# Designing a minibinder against the small subunit of molybdopterin converting factor

The target is the small subunit of molybdopterin converting factor from Myxococcota.

Target sequence: MVTVELYGVPRLRAGASRVEVPAGTLASILHALASALPGLVPDIVHDGRLTEHALVAIDGREMIADPELPIADGSVLVLLSAAAGG

Starting binder sequence: MVEEDNETKEEKLERARRFRDNSRRHHRRLLRRAREEGGEDEEEAIRRIRRLAREFMRFYRLLLRAIEEE

Structure prediction before any mutation:
Amino acid sequence: MVTVELYGVPRLRAGASRVEVPAGTLASILHALASALPGLVPDIVHDGRLTEHALVAIDGREMIADPELPIADGSVLVLLSAAAGG
Amino acid sequence: MVEEDNETKEEKLERARRFRDNSRRHHRRLLRRAREEGGEDEEEAIRRIRRLAREFMRFYRLLLRAIEEE
């Protein structure tokens, strides 16, 4: 399983701060995320991809966006909105 | 029901700081390795690693803002 932690706008849209989904490619995780948390569709997640409004980091180390990137079991993803300007 | 948020703001801030520290160690390690290996690709590798580190620092600032606004 992969843990997705949600903050800010994604958290508010989803109505949840955390969800676990099956491991796989980023695209497969985003499809599962959209199914579990439909409030993220279409503004945050759309068609297995992050929209321009969304940012994801893996394991607190780096940002990711490649839909084909394999995400290992036990990974933690953090989902934010990019739209919140300073 | 998906999980309810049981963490305090302070706990979230502490975890965010650990994310920052992990990221900084990770990128320092990558830079050290790129310099030790050298070669024709060294300059490009260093530029890529620095770009990724800057992008994560932007992400970290957004994370802090989101936590504070909760």

Nothing here is measured: every structure and every effect on binding is a prediction.

## 1. Phenylalanine 59 to aspartate

With this substitution, the predicted interaction loses a great deal of strength against the starting design. Phe59, in the binder's second helix, rests on a largely nonpolar patch formed by target Leu55, Val56, Ala57, Met63, Val78 and Leu80. The variant has no reliable bound pose, probably because a short, charged side chain covers this patch poorly and is costly to bury.

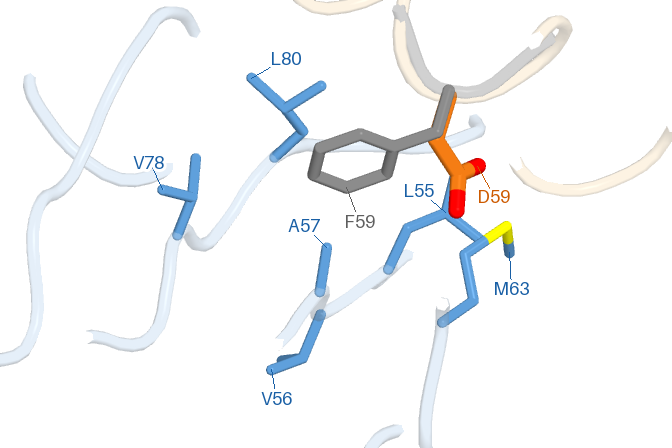
Phenylalanine 59 (gray) to aspartate (orange), overlaid on the earlier pose, with target Leu55, Val56, Ala57, Met63, Val78 and Leu80 in blue. Dashes in these pictures mark polar contacts in a single prediction; the text counts only contacts that most of the models share.

## 2. Leucine 63 to valine

Valine appears to impair predicted binding severely. Binder Leu63, one turn beyond Phe59, lies against target Tyr7 and Leu80, whereas the variant cannot be placed with confidence. Valine is still hydrophobic, but it may be too short to reach them.

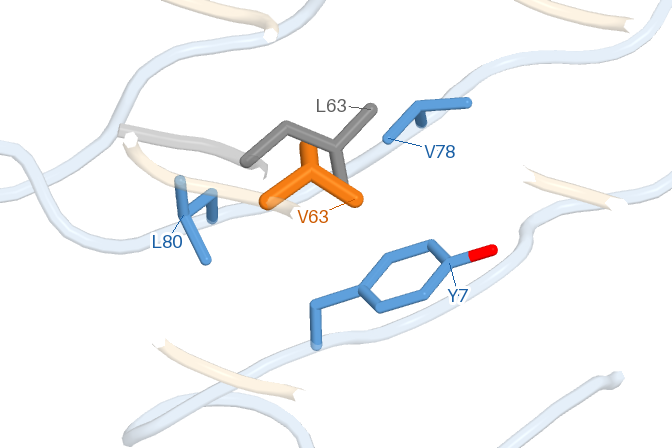
Leucine 63 to valine, with target Tyr7, Val78 and Leu80.

## 3. Leucine 63 to alanine

Relative to the starting design, alanine makes the modelled interaction much weaker. The pose is again uncertain. Alanine suits a helix well, so the likelier problem, shared with valine, is the loss of leucine's reach toward target Tyr7 and Leu80.

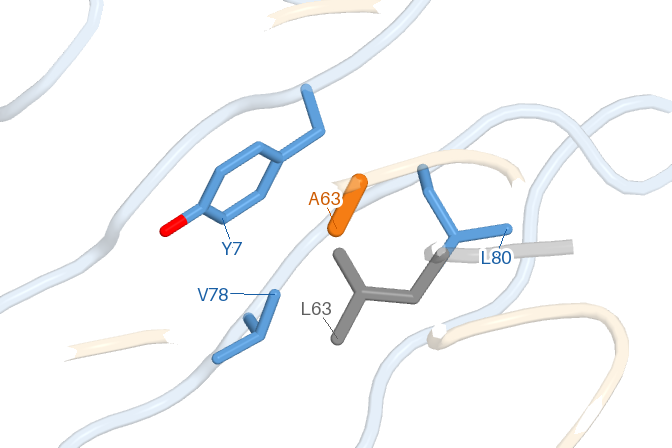
Leucine 63 to alanine, with target Tyr7, Val78 and Leu80.

## 4. Glutamate 3 to glutamine and arginine 65 to proline

This design's computed interaction loses strength against the starting design. Binder Glu3, in the N-terminal loop, only grazes target Ala16, Ser17 and Arg18, while binder Arg65 hydrogen-bonds to the backbone of target Gly85. The variant finds no dependable pose. Proline may distort the second helix, although neither substitution is tested alone.

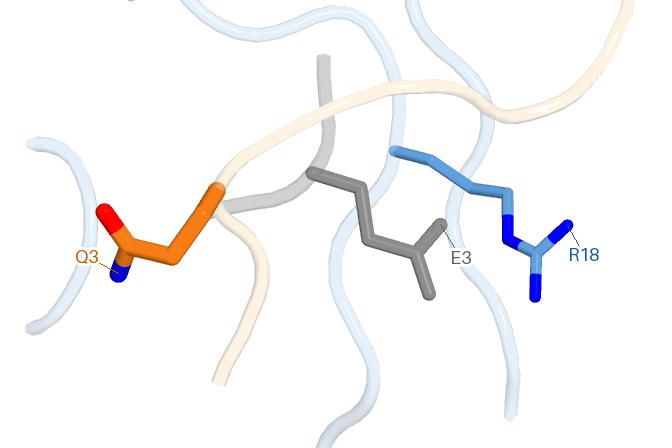
Glutamate 3 to glutamine, with target Arg18.

## 5. Arginine 65 to alanine

Alanine appears to have essentially no effect on predicted binding. The hydrogen bond to target Gly85 disappears and nothing lasting replaces it. That bond seems dispensable, so its loss is unlikely to explain design 4.

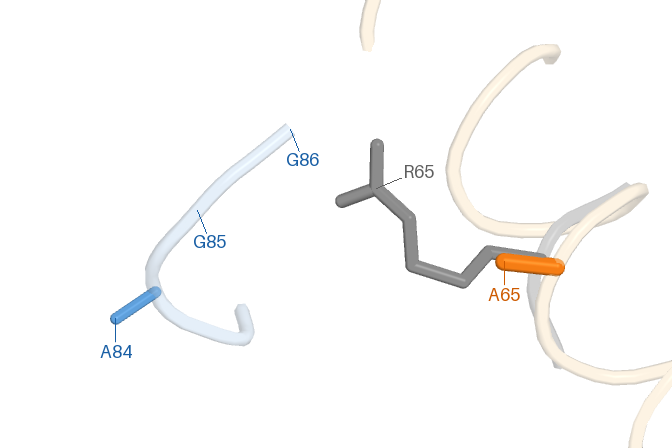
Arginine 65 to alanine, with target Ala84, Gly85 and Gly86.

## 6. Arginine 18 to glycine and arginine 58 to glutamate

Relative to the starting design, the pair makes the predicted interaction neither stronger nor weaker. These binder positions, one in each helix, hold no persistent target contact before or after. Binder Asn22 gains a hydrogen bond to the backbone of target Asp59, without evident benefit.

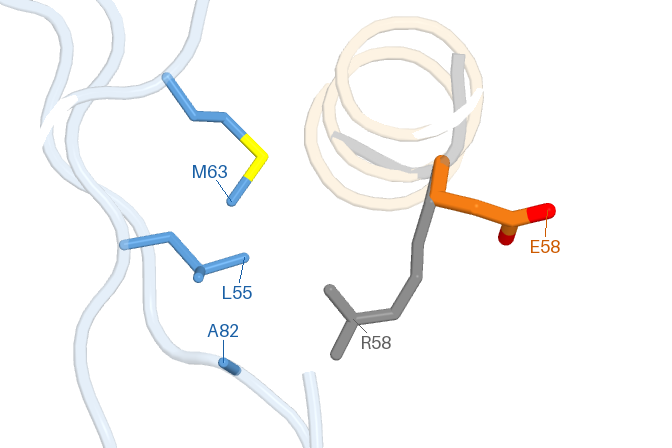
Arginine 58 to glutamate, with target Leu55, Met63 and Ala82.

## 7. Phenylalanine 19 to tyrosine

The modelled interaction gains a great deal of strength over the starting design, making this the best design so far. The ring, in the binder's first helix, still lies against target Gly60 and Val78, and the residue now hydrogen-bonds to target Glu5. The gain probably comes from a hydroxyl that finds a polar partner without sacrificing any packing.

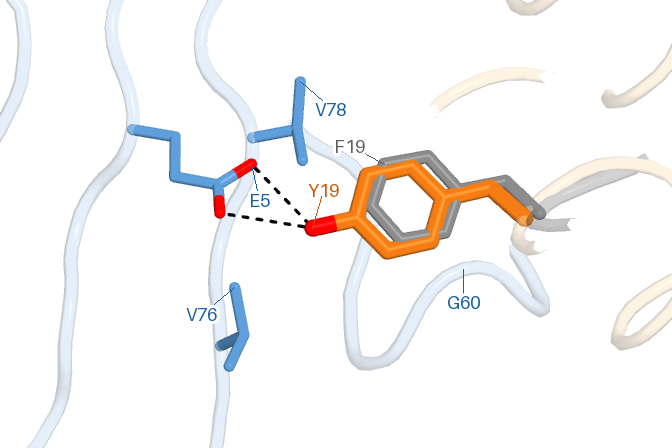
Phenylalanine 19 to tyrosine, with target Glu5, Gly60, Val76 and Val78.

## 8. Histidine 26 to phenylalanine and leucine 52 to arginine

The pair appears to improve predicted binding, and both substitutions are carried forward with Tyr19. In the first helix, His26 leans on target Arg61, whereas Phe26 also reaches target Glu62. In the second, Leu52 has no lasting partner, but Arg52 forms a salt bridge with that same glutamate. Binder Glu3 and Asp5 also pick up salt bridges to target Arg18 and Arg11, respectively. Closer engagement of Glu62 may help, but neither substitution can take sole credit.

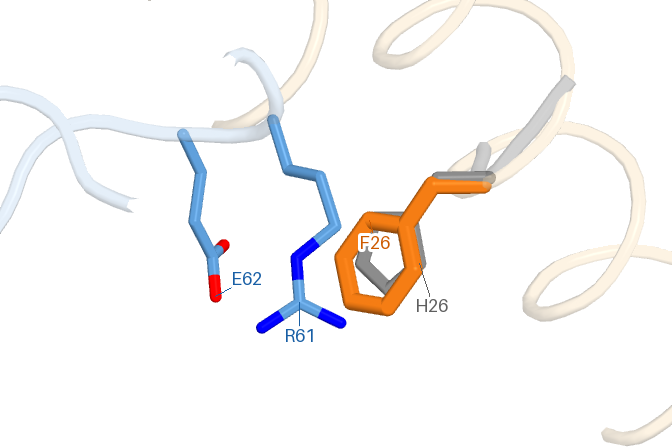
Histidine 26 to phenylalanine, with target Arg61 and Glu62.

## 9. Serine 23 to tyrosine

Relative to the best design so far, tyrosine makes the computed interaction much weaker. Binder Ser23, in the first helix, hydrogen-bonds to the backbone of target Gly60 and Arg61. Tyr23 still touches Arg61 but loses those bonds. Binder Phe26 and Phe56 both lose target Glu62, and Phe56 loses target Ala57, though binder Phe59 gains target Gly60. The bulky ring probably wedges apart a close fit.

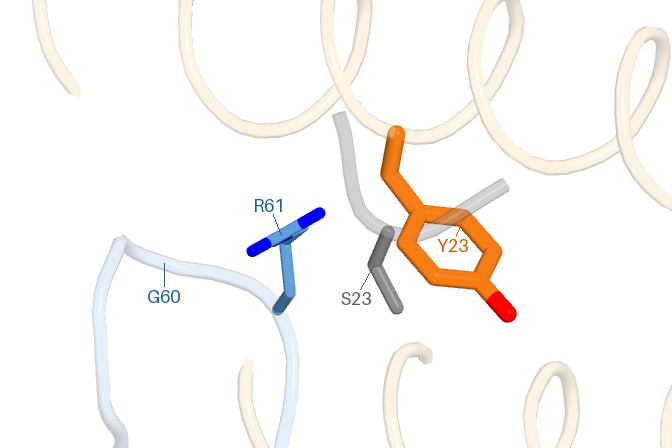
Serine 23 to tyrosine, with target Gly60 and Arg61.

## 10. Glutamate 55 to aspartate

The predicted interaction keeps about the strength of the best design so far. Either acid at this second-helix position only brushes target Met63, which may be why length matters little. Binder Glu3 loses a backbone hydrogen bond to target Ser17 at no apparent cost.

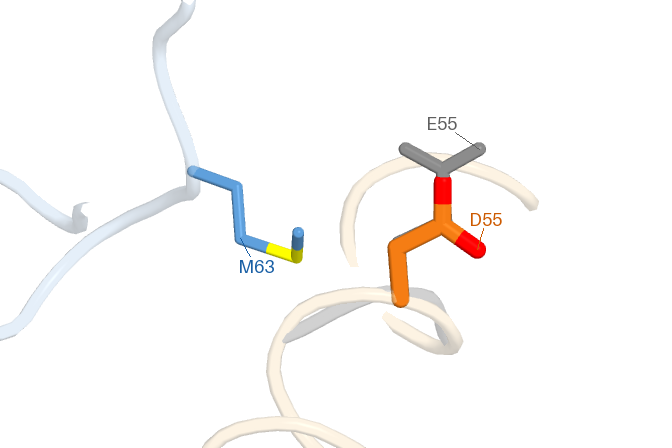
Glutamate 55 to aspartate, with target Met63.

## 11. Aspartate 5 to glutamate

Glutamate appears to leave modelled binding unchanged. Asp5, in the binder's N-terminal loop, touches target Ser17 and forms a salt bridge with target Arg11. The longer residue gives up that bridge, makes a backbone hydrogen bond to Ser17 and contacts target Arg18, which loses its bridge to binder Glu3. The loop seems to trade contacts of similar worth.

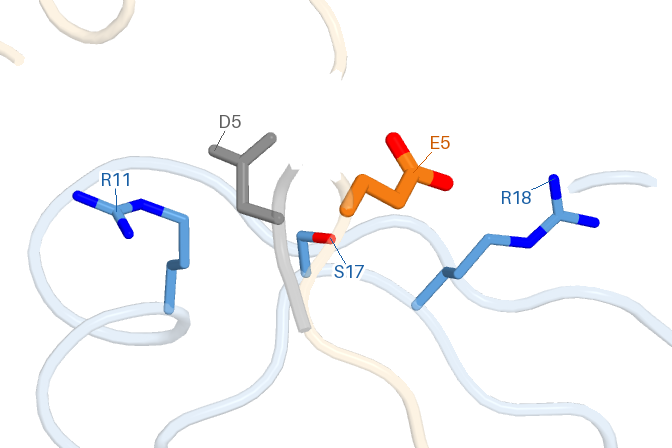
Aspartate 5 to glutamate, with target Arg11, Ser17 and Arg18.

## 12. Aspartate 5 to lysine

Relative to the best design so far, lysine makes the predicted interaction neither stronger nor weaker. The bridge to target Arg11 is gone, the new positive charge sits near target Arg18, and binder Lys12 leaves target Tyr7. These changes look unfavorable, so the contacts do not explain the tolerance.

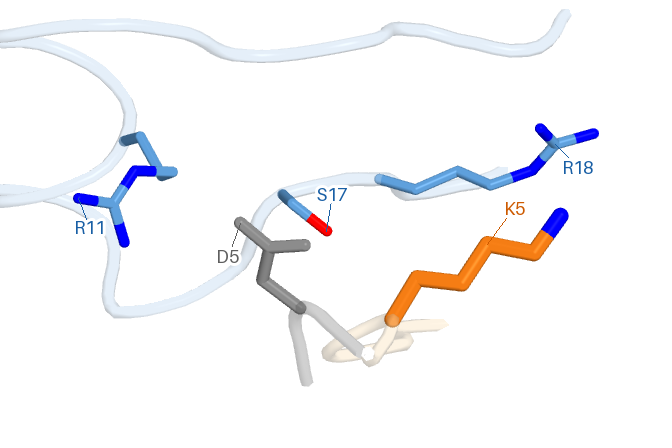
Aspartate 5 to lysine, with target Arg11, Ser17 and Arg18.

## 13. Glutamate 4 to histidine

The computed interaction roughly keeps the strength of the best design so far, still design 8. Binder Glu4 skims target Gly15 and Ser17, while His4 has no stable partner. The backbone bond from binder Glu3 to target Ser17 and the bridge from binder Asp5 to target Arg11 also lapse, again suggesting that these loop contacts contribute little.

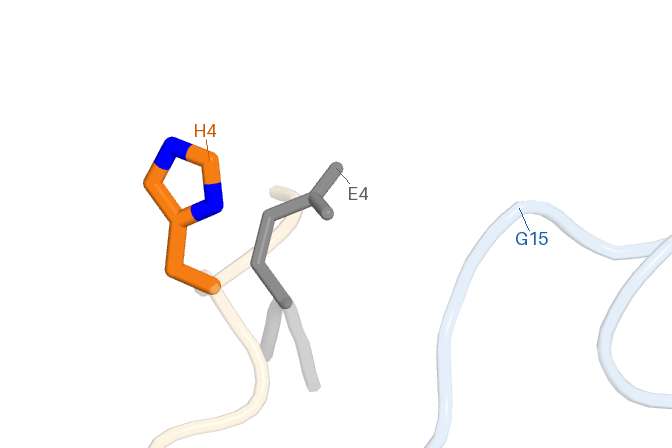
Glutamate 4 to histidine, with target Gly15.

## 14. Alanine 66 to histidine

Histidine appears to impair predicted binding greatly. Ala66, late in the binder's second helix, lightly touches target Tyr7, Gly8 and Leu80. His66 presses against these and target Ser81 and Ala84, hydrogen-bonding to the Ser81 backbone. Binder Asp5 and Leu62 also gain contacts, while binder Lys12 loses target Tyr7. The added contacts do not account for the decline; crowding or burial of a polar ring might.

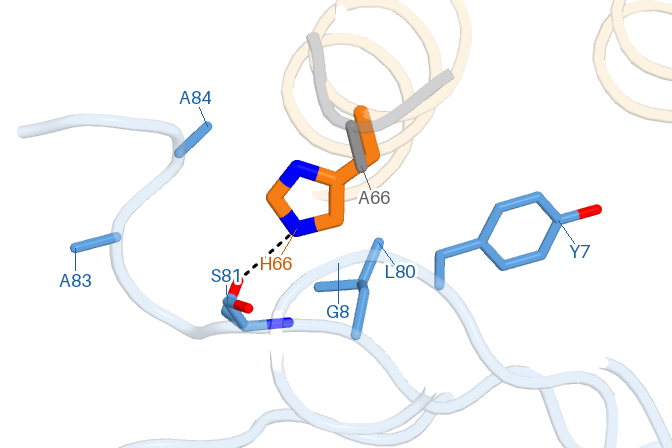
Alanine 66 to histidine, with target Tyr7, Gly8, Leu80, Ser81, Ala83 and Ala84.

## 15. Asparagine 22 to isoleucine

Relative to the best design so far, isoleucine makes the modelled interaction stronger, and it is carried forward. Asn22, in the binder's first helix, has only glancing contact with target Asp59 and Gly60, whereas Ile22 settles onto Gly60. Binder Glu3 loses its backbone bond to target Ser17. Glycine leaves its backbone exposed, and a nonpolar side chain may cover it more favorably than an amide.

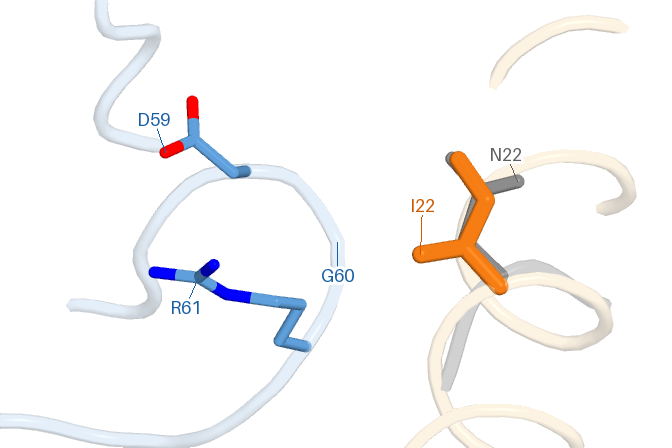
Asparagine 22 to isoleucine, with target Asp59, Gly60 and Arg61.

## 16. Phenylalanine 26 to histidine and arginine 65 to alanine

The predicted interaction keeps about the strength of the best design so far, and neither substitution is retained. Binder His26 preserves the packing against target Arg61 and Glu62 and adds a hydrogen bond to Glu62. Position 65 has no lasting contact either way. Both rings seem acceptable at position 26 in this background.

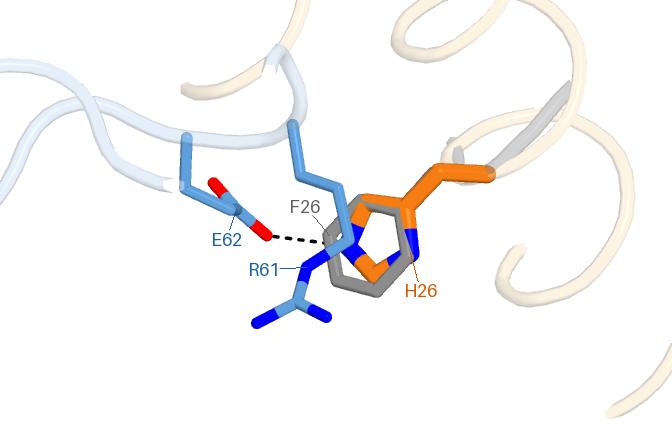
Phenylalanine 26 to histidine, with target Arg61 and Glu62.

## 17. Isoleucine 22 to alanine and arginine 52 to serine

The pair appears to have no appreciable effect on computed binding and is not retained. Binder Ala22 only grazes target Asp59 and Gly60, and binder Ser52 trades the salt bridge with target Glu62 for a faint touch. The contacts do not explain why these losses are tolerated, but neither the isoleucine's bulk nor the bridge seems essential.

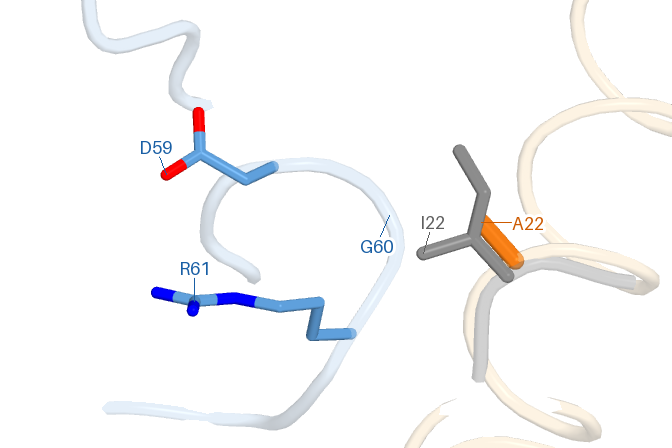
Isoleucine 22 to alanine, with target Asp59, Gly60 and Arg61.

## The overall best design

Design 15 is the best overall, with a confidently modelled interface and far stronger predicted binding than the start. It carries phenylalanine 19 to tyrosine, asparagine 22 to isoleucine, histidine 26 to phenylalanine and leucine 52 to arginine.

Final binder sequence: MVEEDNETKEEKLERARRYRDISRRFHRRLLRRAREEGGEDEEEAIRRIRRRAREFMRFYRLLLRAIEEE

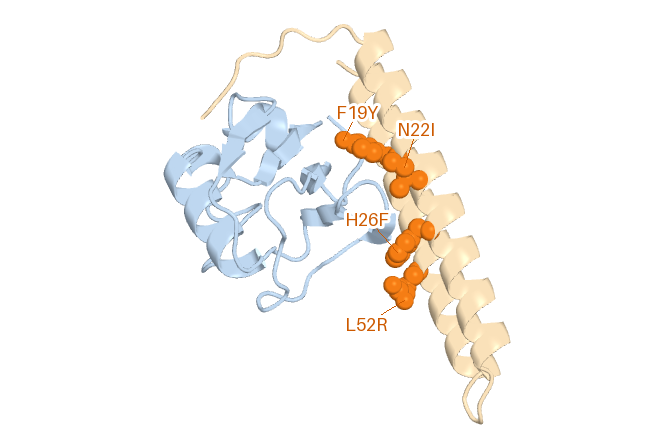
The final complex, with the target in pale blue, the binder in pale orange and the substituted side chains as orange spheres.

## What this target wants from a binder

The predictions favor large hydrophobic side chains on the binder's second helix: Phe59 over the patch around target Leu55, Met63 and Val78, and Leu63 against target Tyr7 and Leu80. Binder Phe56 and Ile67 extend this packing, and binder Arg15 pairs with target Glu5, though these positions are untested.

On the first helix, they favor tyrosine at 19, which both packs and hydrogen-bonds to target Glu5. They also favor a nonpolar residue at 22, a small serine at 23 against the target backbone, and phenylalanine or histidine at 26. Arginine at 52 complements target Glu62 but appears replaceable, and binder positions 4, 5, 18, 55 and 58 tolerate the substitutions tried.

The predictions argue against aspartate at 59, shorter side chains at 63, bulky rings at 23 or 66 and, less certainly, proline at 65.